Target, a DUF2442 domain-containing protein from unclassified Spirochaetota: MLKIKDIKWVNGYKIKVLFDGNNEKICDLSDFLEKGDFVELKDISLFKQFRNTGLSIEWPNELDLSSDTLFYIGN

Starting nanobody, numbered sequentially along the chain: QVQLVESGGGLVQAGDSLRLACAASGIYSSIYSMGWFRQAPGKEREYIARIRIADGGAYYADSVKGRYTISRDNAKNTAYLQMNSLKPEDTANYYCAALVSLYSTRRSDDYDYWGQGTQVTVSS

In silico complex, binder last:
């Protein structure tokens, strides 16, 4: 899995992810927030409280999304 | 394909400890997360714990926090559930599950592979 160097909030449900090797992508997570427990993250204040685990993005409600998913989604 | 085999279940008394193991065979490197669920007769399957395989990050259901610990040994392709201070209400069939999809979740419907279960019975 690709290592994540940094994650920054952009606006709405978009994040900017810097991967190892200086690859940077904008990831729109709107579609993921329609899935199962991820609907909880439609609360924007909760969505913004993400943390970089190095190989995933993690939220305080114990949901996470892999770096490979972020890379695949990103533009 | 991934195959999961649980072991370590049995009959114990309240207050005892028990360690469950879930041995994975097949494409272990494709597993993002492994988890444990349990089901008592007449009840819905209940989320217990899960662990990210790559970094060991672990989560627990409130009902078992402080009593259960999930771990993994990537060299043995095995996840473990250490259960301490067992109570009669912990009596259930315990299932191991593997998630090869791209995210981690509490929902049993999202898990791709399941073991056959191992029974844990806690007597008072």
């Amino acid at each position: 899995m690709l290592k994540i160097k940094d994650i920054k909030w952009v606006n709405g449900y978009k994040i900017k992810v810097l991967f190892d090797g200086n690859n940077e992508k904008i990831c729109d997570l709107s579609d993921f927030l329609e899935k199962g427990d991820f609907v909880e993250l439609k609360d924007i204040s909760l969505f913004k409280q993400f943390r970089n685990t190095g190989l995933s993005i993690e939220w305080p409600n114990e949901l996470d999304l892999s770096s490979d998913t972020l890379f695949y989604i990103g533009n | 394909q991934v195959q999961l085999v649980e072991s370590g279940g049995g009959l114990v008394q309240a207050g005892d400890s028990l360690r469950l193991a879930c041995a994975a065979s097949g494409i272990y490197s494709s597993i993002y997360s492994m988890g444990w669920f349990r089901q008592a007769p007449g009840k819905e399957r209940e989320y217990i714990a899960r662990i990210r395989i790559a970094d060991g990050g672990a989560y627990y259901a409130d009902s078992v926090k402080g009593r259960y610990t999930i771990s993994r040994d990537n060299a043995k392709n095995t996840a473990y559930l250490q259960m301490n201070s067992l109570k009669p209400e912990d009596t259930a069939n315990y299932y191991c599950a593997a998630l090869v999809s791209l995210y981690s979740t509490r929902r049993s419907d999202d898990y791709d592979y399941w073991g056959q279960g191992t029974q844990v019975t806690v007597s008072s």

All structures and effects on binding here are computational predictions, not measured results.

## Design 1: D55T

The binder's D55, in CDR2, only grazed target T53 and S56. With D55T, the prediction was a much worse binder. The complex could not be modelled reliably, and such light contacts did not explain so large a drop. The starting sequence remained the template, the best design so far and the basis for the next replacement.

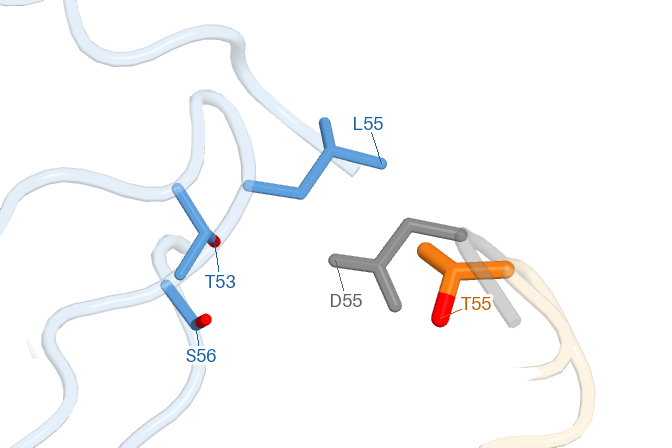
D55T beside target T53, L55 and S56, with the old side chain gray, the new one orange and target residues blue. The close-ups each come from a single predicted structure, whose polar contacts are dashed; a bond that most other predictions lack is treated as absent in the text.

## Design 2: S101G

S101, in the binder's CDR3, had no consistent contact with the target. S101G was predicted to be favorable for binding and became the template. Glycine made no steady contact either, so any benefit was probably indirect, perhaps from letting the loop adopt backbone angles that serine disfavors.

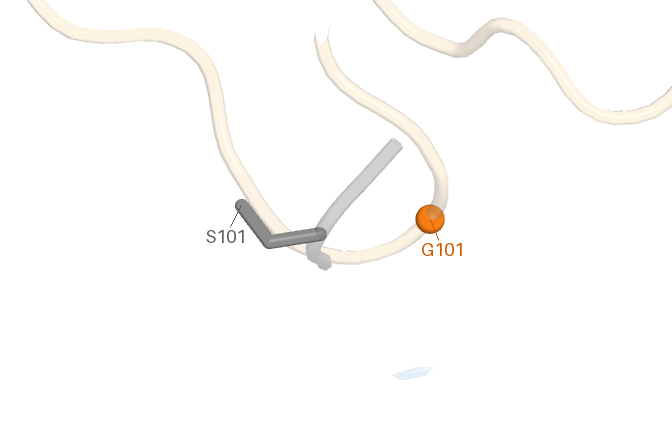
S101G, with no target residue near enough to be drawn.

## Design 3: R107K

The binder's R107, also in CDR3, lay against target G36 and D37. Once R107K was introduced, the modelled interaction weakened. Lysine still touched D37 and formed a salt bridge with it, but lost G36. Positive charge alone was apparently not enough, and arginine's broad, flat guanidinium group may have covered this patch better.

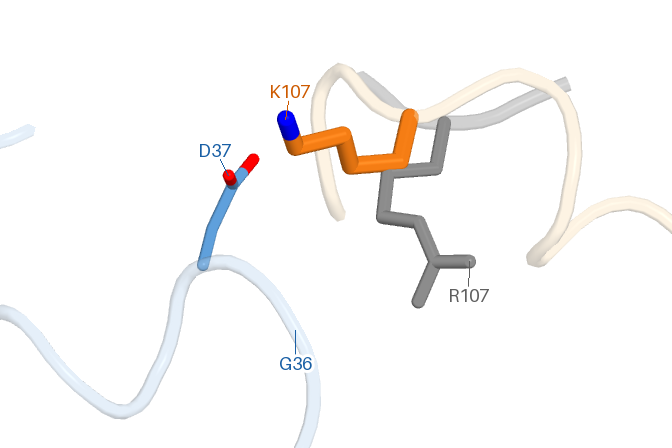
R107K next to target G36 and D37.

## Design 4: Y59V

In CDR2, the binder's Y59 hydrogen-bonded to target E58 and D64 and rested against E58 and E62, all acidic strand residues. For Y59V, predicted binding was lower. Valine kept only the E62 contact. Binder R50 gained a salt bridge to D64, but R52 no longer nestled against D64, and framework K65 lost its bridge to E62. Valine presumably lacked both the reach and the hydroxyl that this site favored.

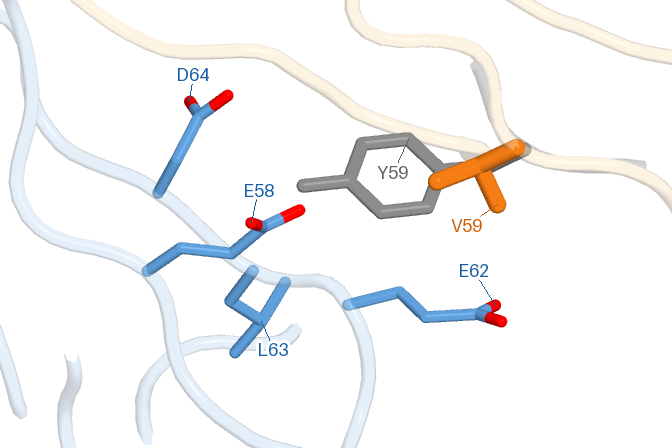
Y59V among target E58, E62, L63 and D64.

## Design 5: D55Q

In the current template, binder D55 hydrogen-bonded to target T53. The D55Q variant was expected to bind far more weakly. Yet glutamine kept that bond and added contact with target L55, while binder T105 and the R106 backbone gained hydrogen bonds to target D37. The contacts did not account for the loss, which suggested that aspartate's charge or shape mattered.

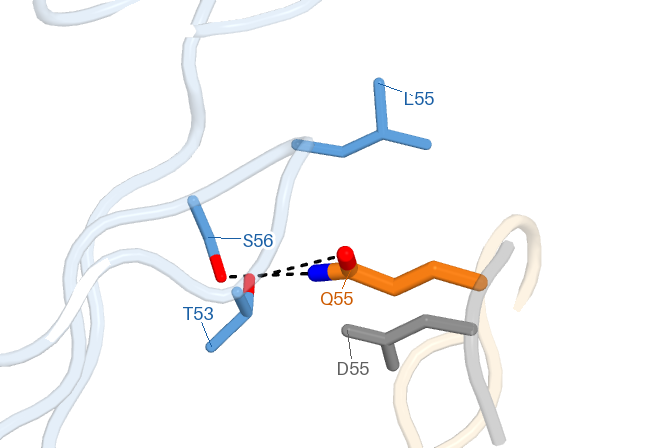
D55Q near target T53, L55 and S56.

## Design 6: R107Q

R107Q put a neutral amide in place of the binder arginine lying against target G36 and D37. Computed binding was worse than the template's. Glutamine touched and hydrogen-bonded to D37, as binder T105 and the R106 backbone now bonded to it too. Like lysine, however, it missed G36, a plausible common cause of both losses.

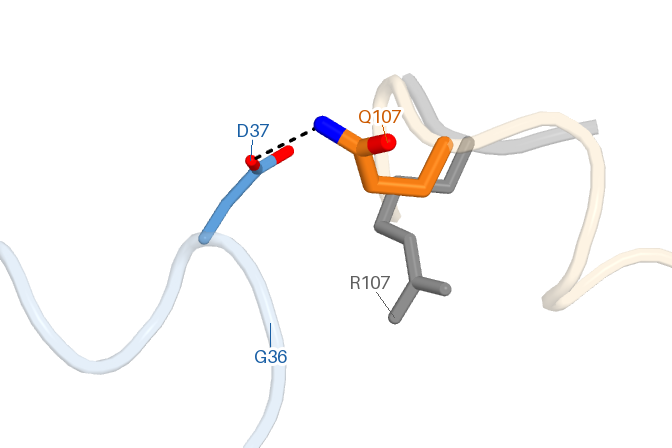
R107Q beside target G36 and D37.

## Design 7: R52H

The binder's R52, in CDR2, formed salt bridges with target E58 and D64 and leaned on D64, despite the like charge of target R51 nearby. R52H gave a far worse predicted binder, with no trustworthy placement on the target. Histidine is shorter and mostly uncharged at neutral pH, so it probably could not hold both carboxylates.

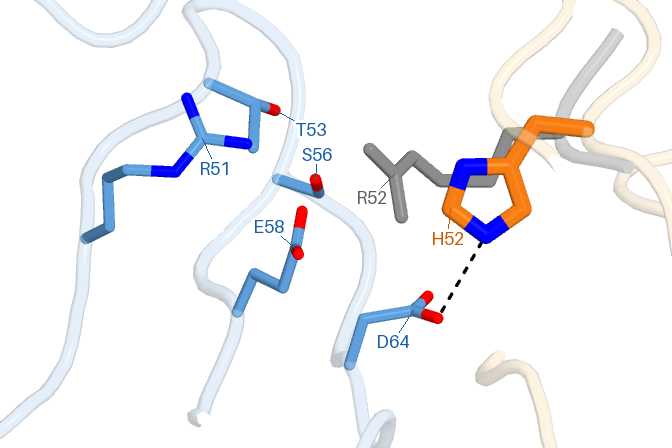
R52H with target R51, T53, S56, E58 and D64.

## Design 8: Y32V+Y59S

The binder's Y32, in CDR1, touched target M1, D64 and S66 and hydrogen-bonded to D64, while Y59 bonded to E58 and D64 and touched E62. Y32V+Y59S was predicted to be strongly unfavorable. No dependable complex emerged. Removing both rings likely stripped away much of the contact around D64, though the blame could not be divided between them.

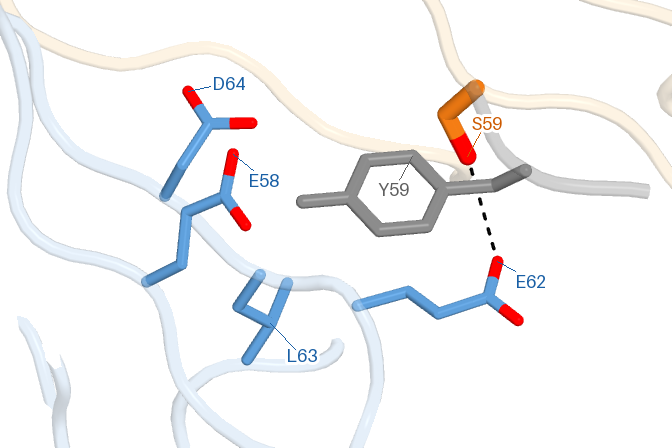
Y59S near target E58, E62, L63 and D64.

## Design 9: L102G

The binder's L102, in CDR3, used its backbone to hydrogen-bond with target strand residue S66 and helix residue T69. With L102G in place, the predicted interaction strengthened, and this design became the template. Glycine kept those bonds, while binder T105 and the R106 backbone gained bonds to target D37. Those additions had also appeared in weaker designs, so a likelier explanation was that consecutive glycines let the loop settle with less strain.

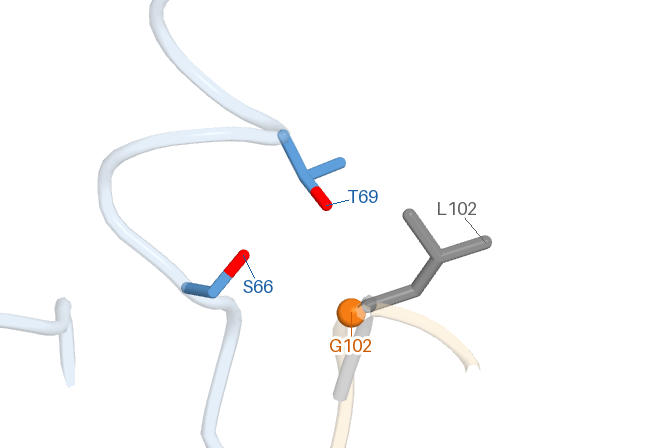
L102G alongside target S66 and T69.

## Design 10: Y59L+S104Y

Binder Y59 engaged target E58, E62 and D64, and S104 in CDR3 paired its backbone with that of D64. For Y59L+S104Y, computed binding was much lower, and the binding mode was uncertain. Leucine could not supply tyrosine's hydrogen bonds, and a large ring at 104 may have crowded the backbone pairing. Either or both could have been responsible.

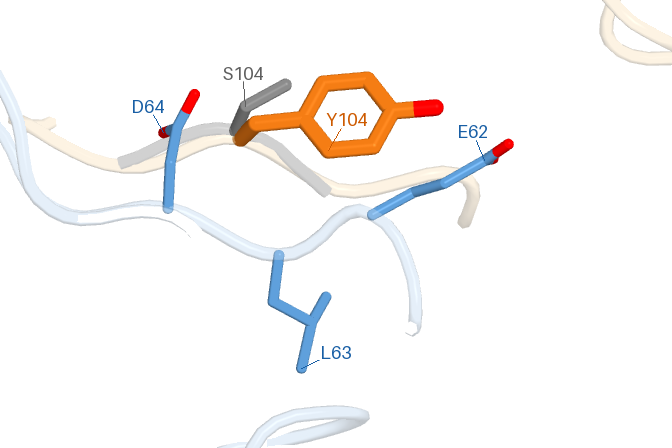
S104Y next to target E62, L63 and D64.

## Design 11: D55T

D55T was tried again on the two-glycine template, where binder D55 brushed target T53 and S56. This variant was expected to bind much less tightly. Threonine rested on target L55, while binder Y32 lost contact with target M1 and Y59 lost its bond to D64. Binder R52 also moved away from target R51, hinting that D55 helped position its CDR2 neighbors.

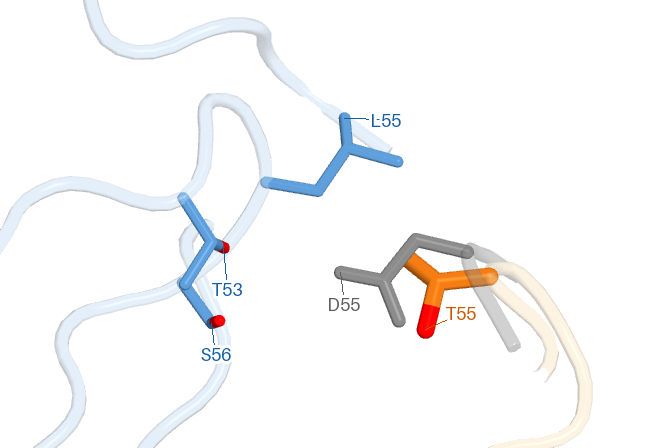
D55T with target T53, L55 and S56.

## Design 12: R52H+R107Y

These replacements removed the binder arginine bridging target E58 and D64 and the one covering G36 and D37. Predicted binding after R52H+R107Y was far worse than the template's, with no reliable docked structure. R52H alone had done the same on an earlier template, so this revealed little about tyrosine at 107.

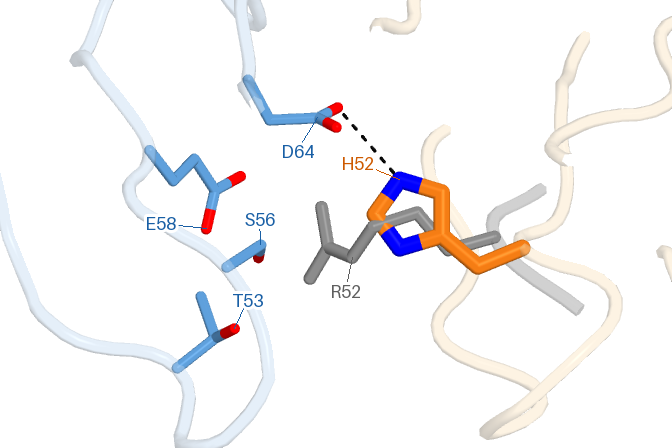
R52H near target T53, S56, E58 and D64.

## Design 13: Y59K

Y59K placed a positive charge where the binder's tyrosine met target E58, E62 and D64. The result was a much worse binder in the prediction. Lysine merely touched E62 and formed no salt bridge. Binder R50 gained bridges to E58 and D64, and S104 a bond to D64, but K65 lost its bridge to E62 and R106 its backbone bond to D37. Even on this acidic surface, a rigid ring with a well-placed hydroxyl seemed to suit better than a flexible cation.

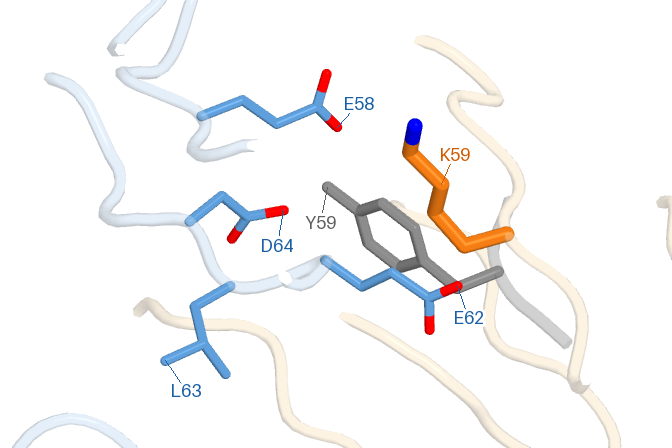
Y59K among target E58, E62, L63 and D64.

## Design 14: D55N

D55N kept nearly the same shape but removed the charge of the binder aspartate skimming target T53 and S56. It was computed to be highly unfavorable for binding. Asparagine only grazed T53, and binder S104 lost a backbone bond to target D64. So conservative a replacement pointed to the carboxylate itself, which might have offset the positive charges of binder R52 and target R51.

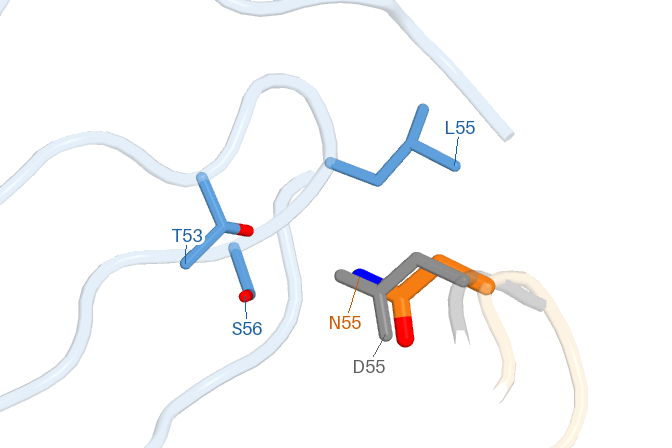
D55N beside target T53, L55 and S56.

## Design 15: D55A

D55A trimmed that same binder side chain, lightly touching target T53 and S56, to a methyl group. The modelled interaction weakened sharply. Alanine contacted target L55 and binder S104 gained a side-chain bond to target D64, but the S104–D64 backbone pairing and the Y59–D64 bond disappeared. Every neutral residue tried at 55 had now fared badly, supporting a role for the negative charge.

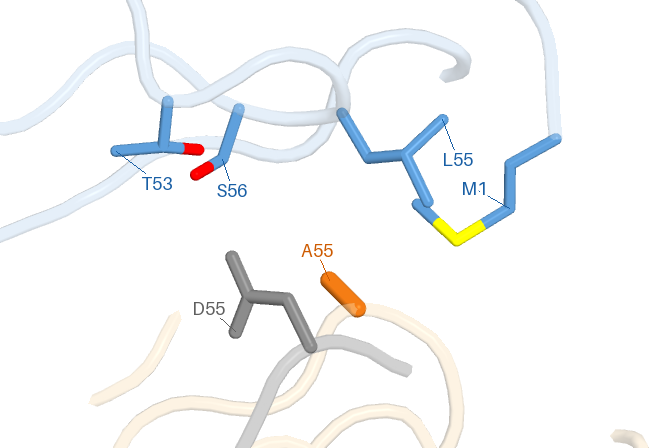
D55A with target M1, T53, L55 and S56.

## Design 16: Y32F+Y59K

Binder Y32 touched target M1, D64 and S66, Y59 touched E58 and E62, and both hydrogen-bonded to D64. For Y32F+Y59K, predicted binding was lower. Phenylalanine kept the ring contacts without the hydrogen bond, and lysine again reached only E62. Binder R50, K65 and S104 responded as with Y59K alone, while R52 eased off D64 and G102 lost a bond to S66. The drop was milder than for Y59K alone, suggesting that the Y32 hydroxyl was dispensable, at least in this background.

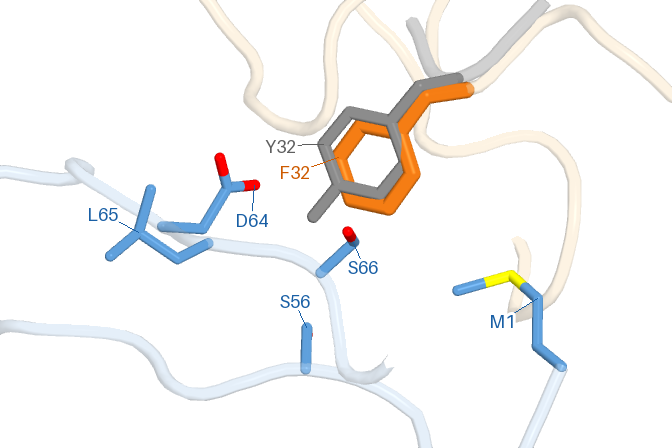
Y32F near target M1, S56, D64, L65 and S66.

## Design 17: G102R

The binder's G102 held target S66 and T69 through backbone hydrogen bonds. One would have expected the G102R variant to bind more weakly than the template. Arginine preserved those bonds and added nothing, so the contacts offered no explanation. Since glycine had also outdone leucine, a bulky side chain here probably hindered the loop's preferred shape.

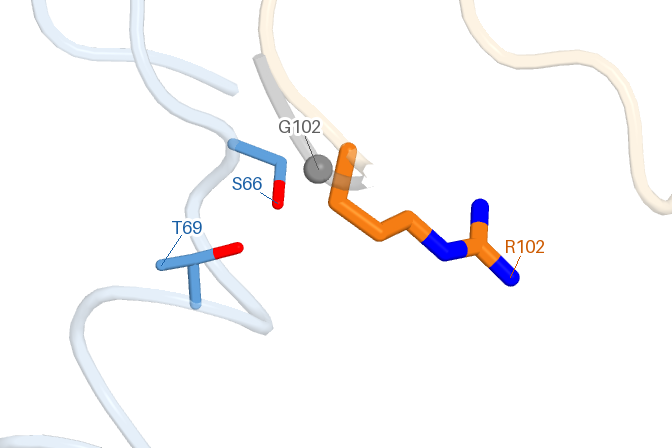
G102R next to target S66 and T69.

## Design 18: R106N

In CDR3, binder R106 formed salt bridges with target helix residues D37 and E40, and hydrogen bonds with D37 and the N61 backbone. Predicted binding after R106N was about on par with the template, which was retained. Asparagine only brushed D37. The binder also lost its G102–T69 bond, Y103–F32 contact and S104–D64 backbone pairing (target residues second). A new salt bridge from binder R107 to D37 and a side-chain bond from S104 to D64 may have compensated.

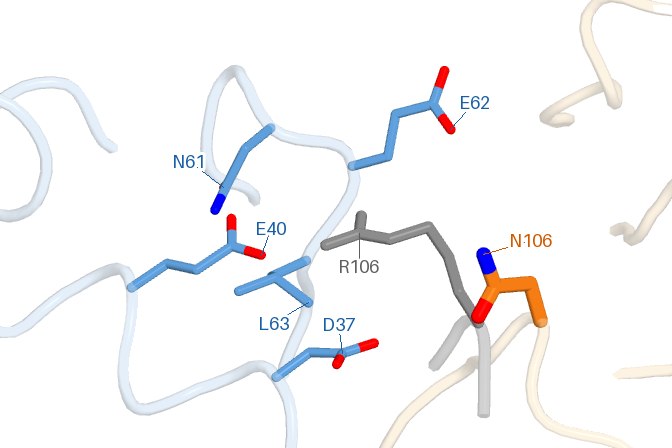
R106N with target D37, E40, N61, E62 and L63.

## Design 19: T105S+S108T

In the binder's CDR3, T105 hydrogen-bonded to target D37, while S108 had no lasting target contact. T105S+S108T yielded a better predicted binder and was kept. Neither new residue contacted the target consistently. Binder S104 gained a side-chain bond to D64 but lost its backbone pairing there, Y32 lost its bond to D64, and G102 its bond to T69. These changes did not explain the gain, and neither replacement could be credited alone.

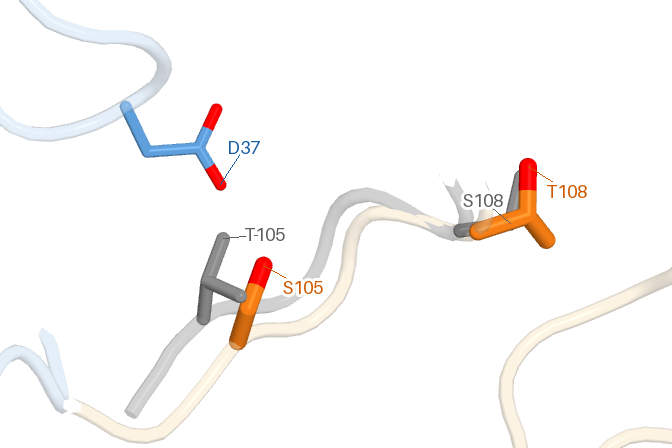
T105S+S108T, with target D37.

## What the predictions favor

The best design carried S101G+L102G+T105S+S108T. It was predicted to bind far better than the start, through a confidently modelled interface.

Final sequence: QVQLVESGGGLVQAGDSLRLACAASGIYSSIYSMGWFRQAPGKEREYIARIRIADGGAYYADSVKGRYTISRDNAKNTAYLQMNSLKPEDTANYYCAALVGGYSSRRTDDYDYWGQGTQVTVSS

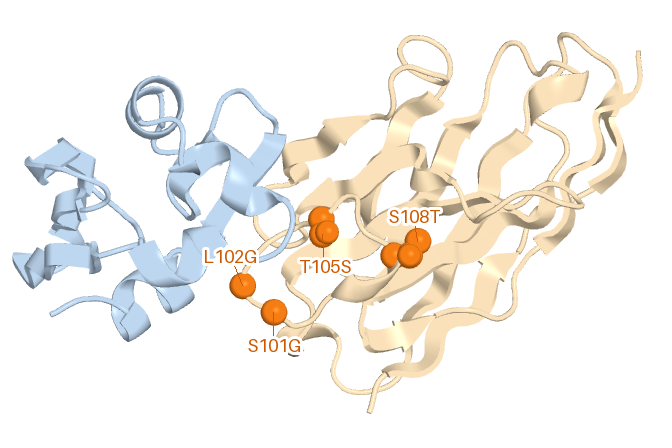
The final complex, target pale blue and binder pale orange, with side chains that differ from the start as orange spheres.

Against the target's acidic E58, E62 and D64, the predictions favor arginine at binder position 52 and tyrosine at 59, with R50 and K65 also engaging E62. They favor aspartate at 55 despite its sparse contacts, and arginine at 107 over target G36 and D37. An aromatic ring at 32 appears useful against target M1 and S66. Binder Y103 stayed against target F32 and F38 but was never varied, whereas R106 looked replaceable despite its salt bridges.

All the improvements came from CDR3, where the predictions favor glycines at 101 and 102, the S105/T108 pair, and a backbone able to bond with target D64 and S66. They argue against neutralizing 55, putting histidine at 52, exchanging the tyrosine at 59, using lysine or glutamine at 107, and adding bulk at 102 or possibly 104.